# Mutating an antibody against a RelE/ParE family toxin

The starting design is an antibody Fv set against the helices and a strand of its target, a bacterial RelE/ParE family toxin from a type II toxin-antitoxin system.

Target: MRIIWSPLAVDRASEIADYIAQDKPSAAEKWIDTVFSKVEQLKSSPEIGRIVPEIKDSQFRELIYGNYRIIYRIETKQISILTIRHGKQILPINEIRLQA

Starting design: VH: QVQLVESGGGVVRPGRSLRLSCAASGFTSSTQAANWVRQAPGKGLEWVAYISYTGSVKYYRDSVKGRFTISRDDSKNTLYLQMNSLRTEDTAVYYCARKESEKGVEILIPAPMAVWGLGTTVTVSS VL: DIVMTQSPLSLSVTPGEPASISCRSSQSLYHKHLGNQLDWYLQKPGHSPQLLIYLASERFSGVPDRFSGSGSGTEYTLKISRVEAEDVGVYYCMQTRFRPYTFGQGTKLEIK

The two are predicted to dock like this:
């Protein structure tokens, strides 16, 4: 299956990496590298992430990395990376739908 | 096709301000990640600023940080560069540039600058 | 800042002959997930820049097959297999691996 990154997911990844880099640039590089590696696993194992509890739809799943939630959707021919959020933030269901 | 047209250039004295505009038109959405790139007379290209698709991420070259502000008005399909405290070394043709489409990317890659405007000339002189 | 060094800075080519432009970066532009983050642009006389090659070797839509890009890490090459009159202009490499994004100095291509 193909991995498609939404513009929002790209922006969130950049924001988080920049935030981490203000403290320690090497930690930011490790963080983004790990995000890529986790997302890459979805090509062969699309259902490895748990169902997003706020949405209650088996298409919408998440990978957990530390305090971050990588929100994705399983589609017929692709996996869409929808956003990356801190675990304590309220998940914006409307924002996720606008990417569909 | 998206077409980009810059405006707002001119001749100003050092320390003054200008606001550049980049209007987008065409059949595709005008809301995209975008860059400003400049070219001093007889010189090469120099990247100036970046704004992300949502506008939440902005980057600047060090020489313009604190003086220049990139922004966007999606209701007008227009990108802006507010240039304050202008210096003689800011003299250049300024281009806006962006990727052709932003619906989604197959991998997380920097979008190549596939669409460029015609440029607008800024001259800062005593 | 990443320094991008092009060579030659100028070349004159007989029409139909090949041309080669090299670009060296002060640090590797390779990203293990994104590939080699190096783009090539052409600025024809009196025109805005236009994209030729991205990710070191990917030809942009509508760019003739005579243009090809290669290289990795710190060394990159743009080749034109048979130069045509319309290829005249200044060629720039640009790195997008590190901020700020930086261009090479440019290579002016002329017809003999």
């Amino acid at each position: 299956m193909r991995i498609i990154w939404s513009p929002l997911a790209v922006d969130r990844a950049s924001e988080i990496a920049d935030y981490i880099a203000q403290d320690k640039p090497s930690a930011a590089e490790k963080w983004i590298d790990t995000v890529f590696s986790k997302v890459e696993q979805l090509k062969s194992s699309p259902e490895i992430g748990r169902i997003v509890p706020e949405i209650k739809d088996s298409q919408f799943r998440e990978l957990i990395y530390g305090n971050y939630r990588i929100i994705y959707r399983i589609e017929t021919k692709q996996i869409s990376i929808l956003t990356i959020r801190h675990g304590k933030q309220i998940l914006p269901i409307n924002e996720i739908r606008l990417q569909a | 096709q998206v077409q980009l047209v810059e405006s707002g250039g001119g001749v100003v004295r050092p320390g003054r301000s200008l606001r550049l505009s980049c209007a987008a038109s065409g059949f595709t959405s005008s809301t995209q990640a975008a860059n400003w790139v400049r070219q001093a007379p007889g010189k090469g290209l120099e990247w100036v600023a970046y704004i992300s698709y949502t506008g939440s991420v902005k980057y600047y070259r060090d020489s313009v940080k604190g003086r220049f502000t990139i922004s966007r008005d999606d209701s007008k399909n227009t990108l802006y560069l507010q240039m304050n405290s202008l210096r003689t070394e800011d003299t250049a043709v300024y281009y806006c540039a962006r990727k052709e489409s932003e619906k989604g990317v197959e991998i997380l890659i920097p979008a190549p600058m596939a669409v460029w405007g015609l440029g607008t000339t800024v001259t800062v002189s005593s | 800042d990443i320094v991008m060094t092009q060579s030659p800075l100028s070349l004159s080519v007989t029409p139909g002959e090949p041309a080669s432009i090299s670009c060296r970066s002060s640090q590797s532009l390779y990203h293990k997930h994104l590939g080699n983050q190096l783009d090539w642009y052409l600025q024809k006389p009196g025109h805005s820049p236009q994209l030729l090659i991205y990710l070191a070797s990917e030809r942009f839509s509508g760019v003739p097959d005579r243009f090809s890009g290669s290289g990795s890490g710190t060394e990159y090459t743009l080749k034109i297999s048979r130069v045509e009159a319309e290829d005249v202009g200044v060629y720039y490499c640009m790195q997008t691996r590190f901020r700020p994004y930086t261009f090479g100095q440019g290579t002016k291509l002329e017809i003999k």

All structures and binding effects here are computed, not measured. HC and LC mark the antibody's heavy and light chains, each numbered sequentially.

CDR-H2 hydrogen-bonds to target Asp11, Glu15 and Asp18, while CDR-H3 reaches target Arg2 and a hydrophobic patch around Trp5, Val10 and Phe36. Basic LC residues pair with target Asp18, Glu29 and Asp33.

## Design 1: HC T54S

HC Thr54 in CDR-H2 hydrogen-bonds to target Asp11 through backbone and side chain. Does its methyl group matter?

Prediction: Computed binding is about the same. Serine keeps only the backbone bond, suggesting that the other adds little in this pose. The starting design stays.

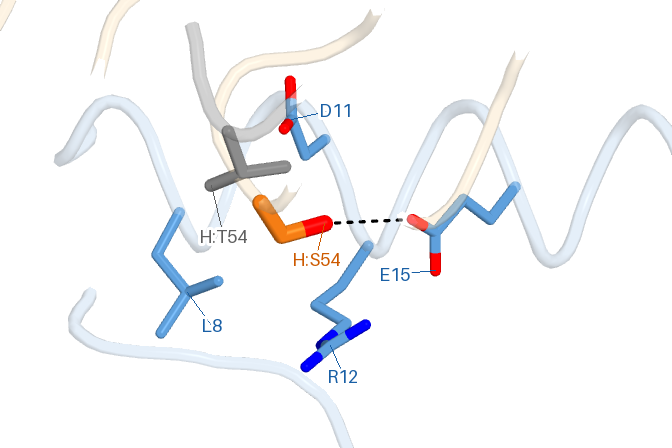
HC T54S near target Asp11 and Glu15, with the old side chain gray, the new one orange and target residues blue. Only one of the repeated predictions is pictured each time, with dashes for its possible hydrogen bonds; only those that persist from model to model count as bonds in the text.

## Design 2: HC E106R + LC R99H

HC Glu106 in CDR-H3 forms a salt bridge with target Arg2, as LC Arg99 in CDR-L3 does with target Asp18. What follows from changing both?

Prediction: The calculation strongly disfavors the pair and finds no reliable pose. Arginine may repel target Arg2, and mostly neutral histidine may pair poorly with Asp18, but the effects cannot be separated.

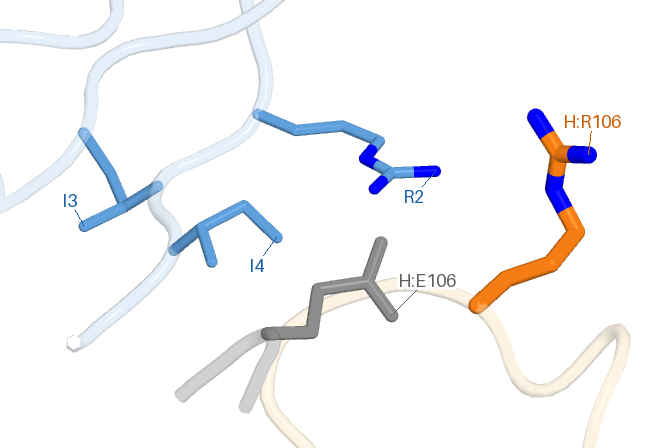
HC E106R laid onto the earlier pose, beside target Arg2 and Ile4.

## Design 3: HC S56N + HC V105L

HC Ser56 in CDR-H2 hydrogen-bonds to target Glu15. HC Val105 in CDR-H3 lies against target Trp5, their backbones hydrogen-bonded. How do larger side chains fare?

Prediction: This design is predicted to bind far worse. Its placement is uncertain, so crowding at either site is only a guess.

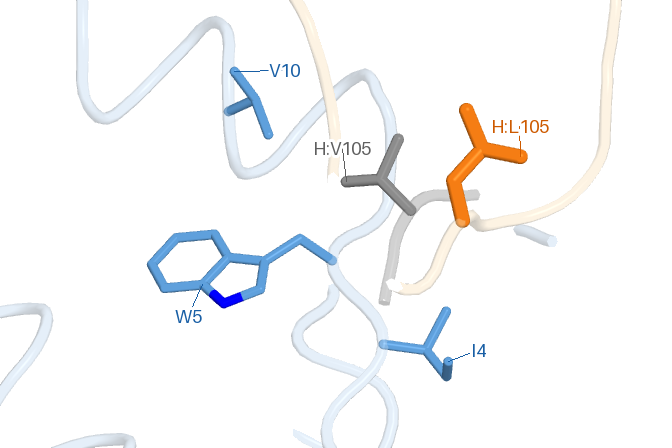
HC V105L beside target Ile4, Trp5 and Val10.

## Design 4: HC T54P + HC L108F

HC Thr54 bonds to target Asp11, and HC Leu108 in CDR-H3 nestles against target Trp5, Val10 and Phe36. What do rings do here?

Prediction: Modelled binding hardly changes, and neither mutation is kept. Phenylalanine covers the same patch, while proline loses the Asp11 bonds. The pose shifts, and new contacts, including HC Tyr50 with target Glu15, may compensate.

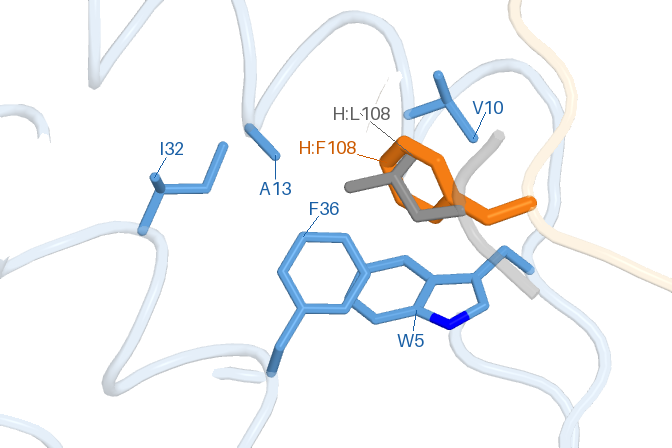
HC L108F among target Trp5, Val10 and Phe36.

## Design 5: HC S52A + HC V57I

In CDR-H2, HC Ser52 hydrogen-bonds to target Asp11 and HC Val57 rests on target Glu15. What if one loses a hydroxyl and the other grows?

Prediction: The pair is predicted to diminish binding sharply, leaving no dependable pose. The missing hydroxyl, the added bulk or both could be responsible.

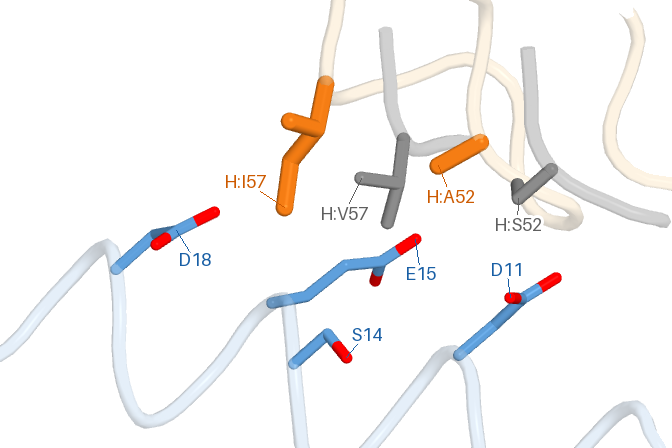
HC S52A + HC V57I near target Asp11 and Glu15.

## Design 6: HC S101H + HC I107G

In CDR-H3, HC Ser101 has no steady target contact and HC Ile107 only grazes target Trp5. How does changing them affect binding?

Prediction: This design is predicted to bind better and becomes the best design so far. Histidine lies against target Pro7, Val10 and Asp11, hydrogen-bonding to Asp11, while glycine makes little contact. CDR-H2 also changes partners: HC Ser52 trades target Asp11 for Glu15, and HC Tyr50 bonds to target Asp18. Histidine's reach and glycine's flexibility may both contribute.

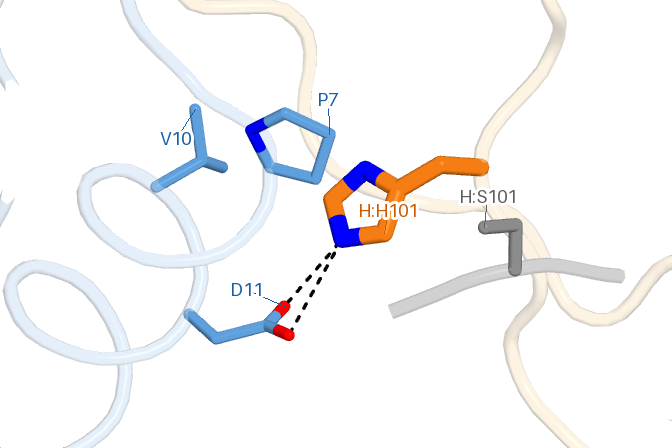
HC S101H by target Pro7, Val10 and Asp11, with the old binder laid onto the new pose.

## Design 7: HC G107A + LC R97Y

HC Gly107 brushes target Ile3 and Trp5, and LC Arg97 in CDR-L3 forms a salt bridge with target Glu29. How do alanine and tyrosine compare?

Prediction: They are heavily disfavored by the calculation, which cannot place the antibody confidently. Losing the charge pair is one plausible cause, and restricting the loop is another.

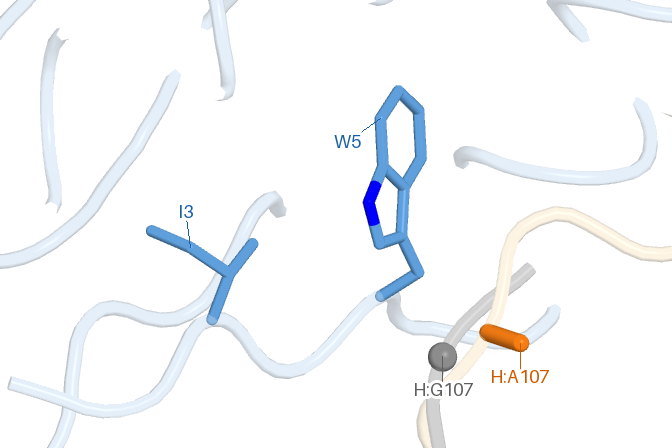
HC G107A near target Ile3 and Trp5.

## Design 8: HC H101P + LC R99G

HC His101 bonds to target Asp11, and LC Arg99 pairs with target Asp18. What happens with proline and glycine?

Prediction: Much worse binding is predicted, with no clear pose. Neither new side chain can bond to a carboxylate, which may explain the loss.

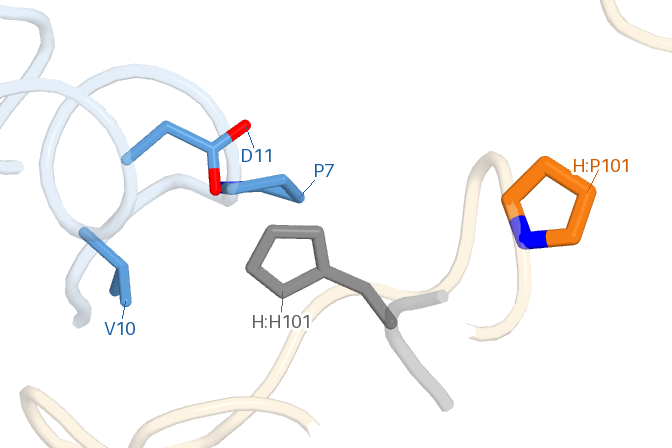
HC H101P laid onto the earlier pose, near target Pro7, Val10 and Asp11.

## Design 9: HC Y59V + LC K32D

HC Tyr59 in CDR-H2 hydrogen-bonds to the backbone of target Asp18 and Gln22. LC Lys32 in CDR-L1 forms a salt bridge with target Asp33. What does replacing both do?

Prediction: It is predicted to diminish binding greatly, and the pose is unresolved. Valine lacks tyrosine's reach and hydroxyl, and aspartate may repel Asp33.

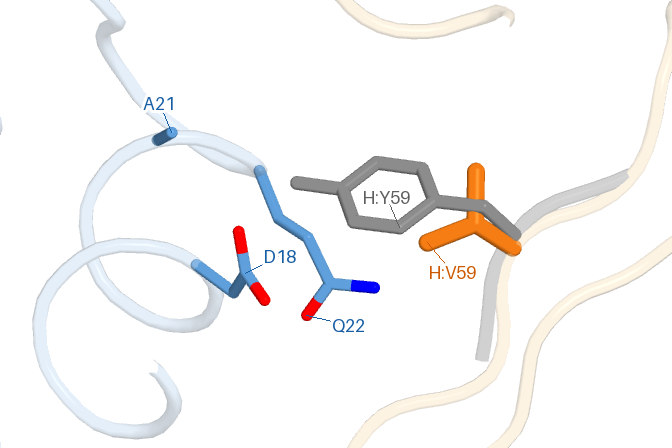
HC Y59V laid onto the earlier pose, near target Asp18 and Gln22.

## Design 10: HC I109Y

HC Ile109 in CDR-H3 just reaches target Val10. What does a larger, aromatic residue bring?

Prediction: The design is predicted to bind far worse. Tyrosine still only skims Val10, while HC Tyr50 loses its bond to target Asp18 and HC Tyr53 its packing against target Asp11 and Glu15. The bulk may unseat CDR-H2.

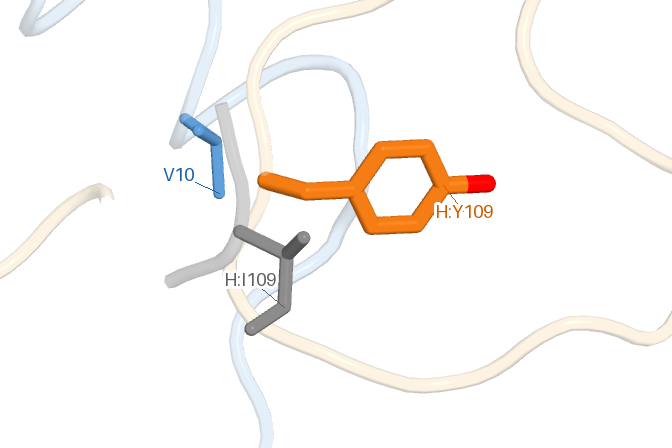
HC I109Y beside target Val10.

## Design 11: HC Y53N + HC V57Q

In CDR-H2, HC Tyr53 covers target Leu8, Asp11, Arg12 and Glu15, and HC Val57 now meets target Asp18, Tyr19 and Gln22. Do amides suit this largely polar surface?

Prediction: The calculation strongly disfavors them and yields no trustworthy pose. Even a polar helix may need nonpolar packing at one or both sites.

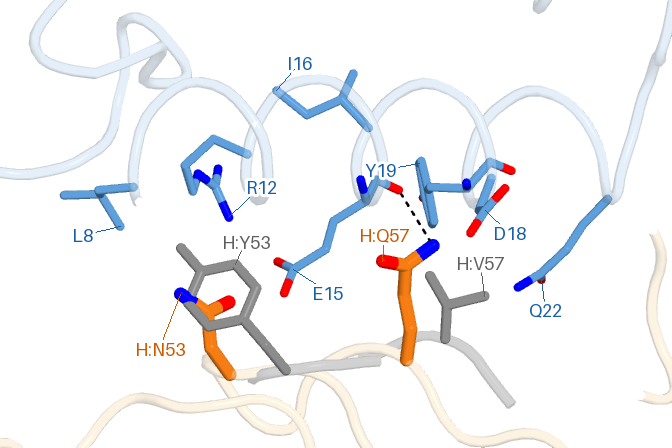
HC Y53N + HC V57Q along target Leu8, Glu15, Tyr19 and Gln22.

## Design 12: LC K32R

LC Lys32 pairs with target Asp33. How does arginine, with the same charge, compare?

Prediction: It is predicted to bind worse. Arginine scarcely contacts Asp33 and the salt bridge disappears, as does the packing of HC Val57 against target Gln22. Geometry appears to matter alongside charge.

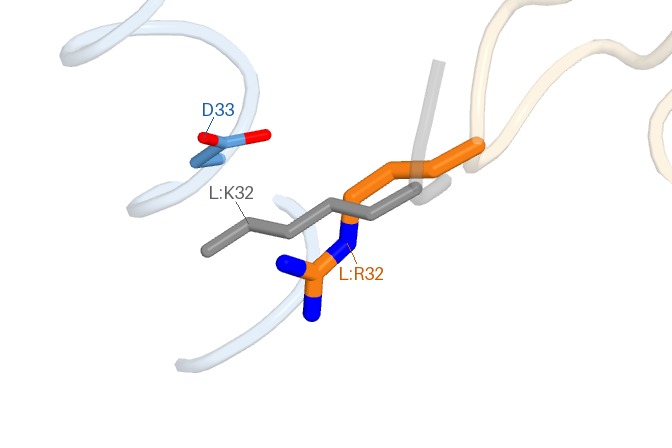
LC K32R beside target Asp33.

## Design 13: HC T54S

In the best design so far, HC Thr54 touches and hydrogen-bonds to target Glu15. What does serine do here?

Prediction: The mutation is predicted to boost binding greatly and is carried forward. Serine bonds to Glu15 through both backbone and side chain, although HC Tyr53 loses contact with target Arg12. Dropping the methyl may let the loop approach Glu15 more closely. In Design 1, where the same mutation makes little difference, the partner is Asp11.

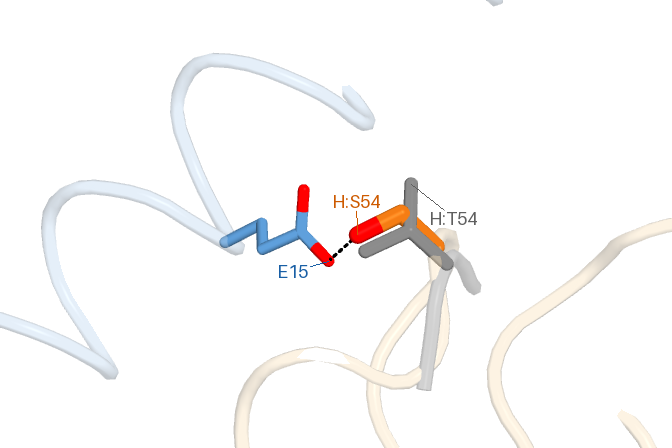
HC T54S beside target Glu15.

## Design 14: HC I109Y + HC A111L

In CDR-H3, HC Ile109 grazes target Val10 and HC Ala111 has no steady contact. What comes of enlarging both?

Prediction: The pair is disfavored by the calculation. Leucine settles against Val10, tyrosine stays marginal, and HC Lys99 gains a salt bridge to target Asp11. Losses may outweigh these gains, including the bonds from HC Gln32 to target Asp11 and from HC Tyr59 to target Gln22.

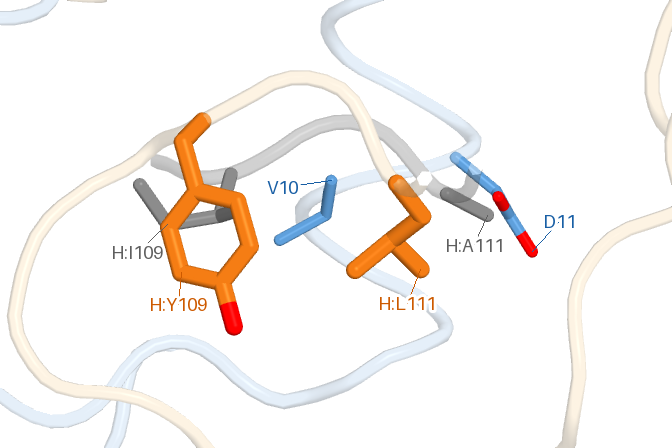
HC I109Y + HC A111L near target Val10 and Asp11.

## Design 15: HC Y50V

HC Tyr50 in CDR-H2 leans on target Asp18 and hydrogen-bonds to it. How does valine fare?

Prediction: Valine is predicted to diminish binding. It makes no steady contact, probably because it is too short, and HC Tyr53, Val57 and Glu106 each lose some packing.

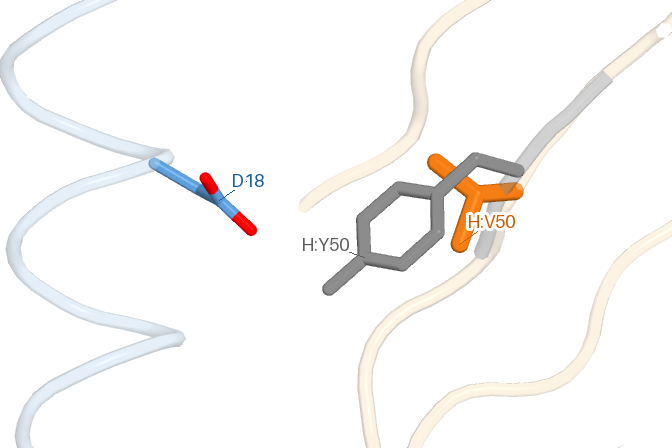
HC Y50V near target Asp18.

## The resulting design: HC T54S + HC S101H + HC I107G

Design 13 is the best overall. It is predicted to bind far better than the start, with moderate confidence in the modelled interface.

Final design: VH: QVQLVESGGGVVRPGRSLRLSCAASGFTSSTQAANWVRQAPGKGLEWVAYISYSGSVKYYRDSVKGRFTISRDDSKNTLYLQMNSLRTEDTAVYYCARKEHEKGVEGLIPAPMAVWGLGTTVTVSS VL: DIVMTQSPLSLSVTPGEPASISCRSSQSLYHKHLGNQLDWYLQKPGHSPQLLIYLASERFSGVPDRFSGSGSGTEYTLKISRVEAEDVGVYYCMQTRFRPYTFGQGTKLEIK

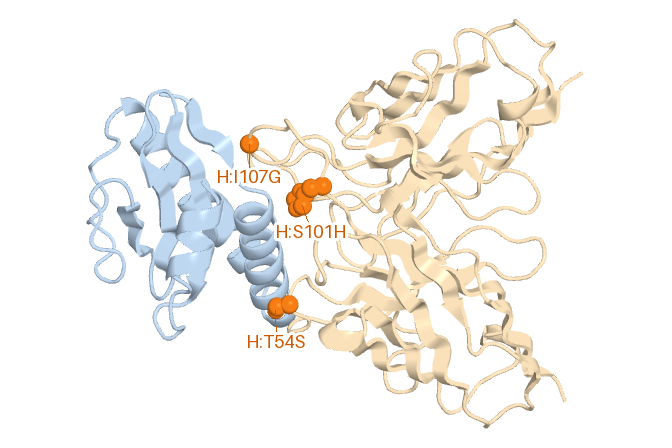
The final complex, with the target pale blue, the binder pale orange and side chains that differ from the start as orange spheres.

## What this target wants

The predictions favor hydrogen-bond donors along the target's acidic helix: HC Gln32 and His101 for Asp11, small serines at HC 52, 54 and 56 for Glu15, and HC Tyr50 and Tyr59 around Asp18. Single mutations support HC Ser54 and Tyr50 most directly.

Packing comes from aromatic HC Tyr53 and aliphatic HC Val57 and Leu108. Complementary charges are also favored, though tested only in paired mutations: HC Glu106 with target Arg2, LC Arg97 with target Glu29 and LC Arg99 with target Asp18. LC His33 bonds to target Asp33, and lysine is preferred to arginine at LC 32, although its salt bridge is not among the final contacts.

The calculations disfavor tyrosine at HC 109, valine at HC 50, and combinations that remove charge pairs or replace the CDR-H2 packing residues with amides.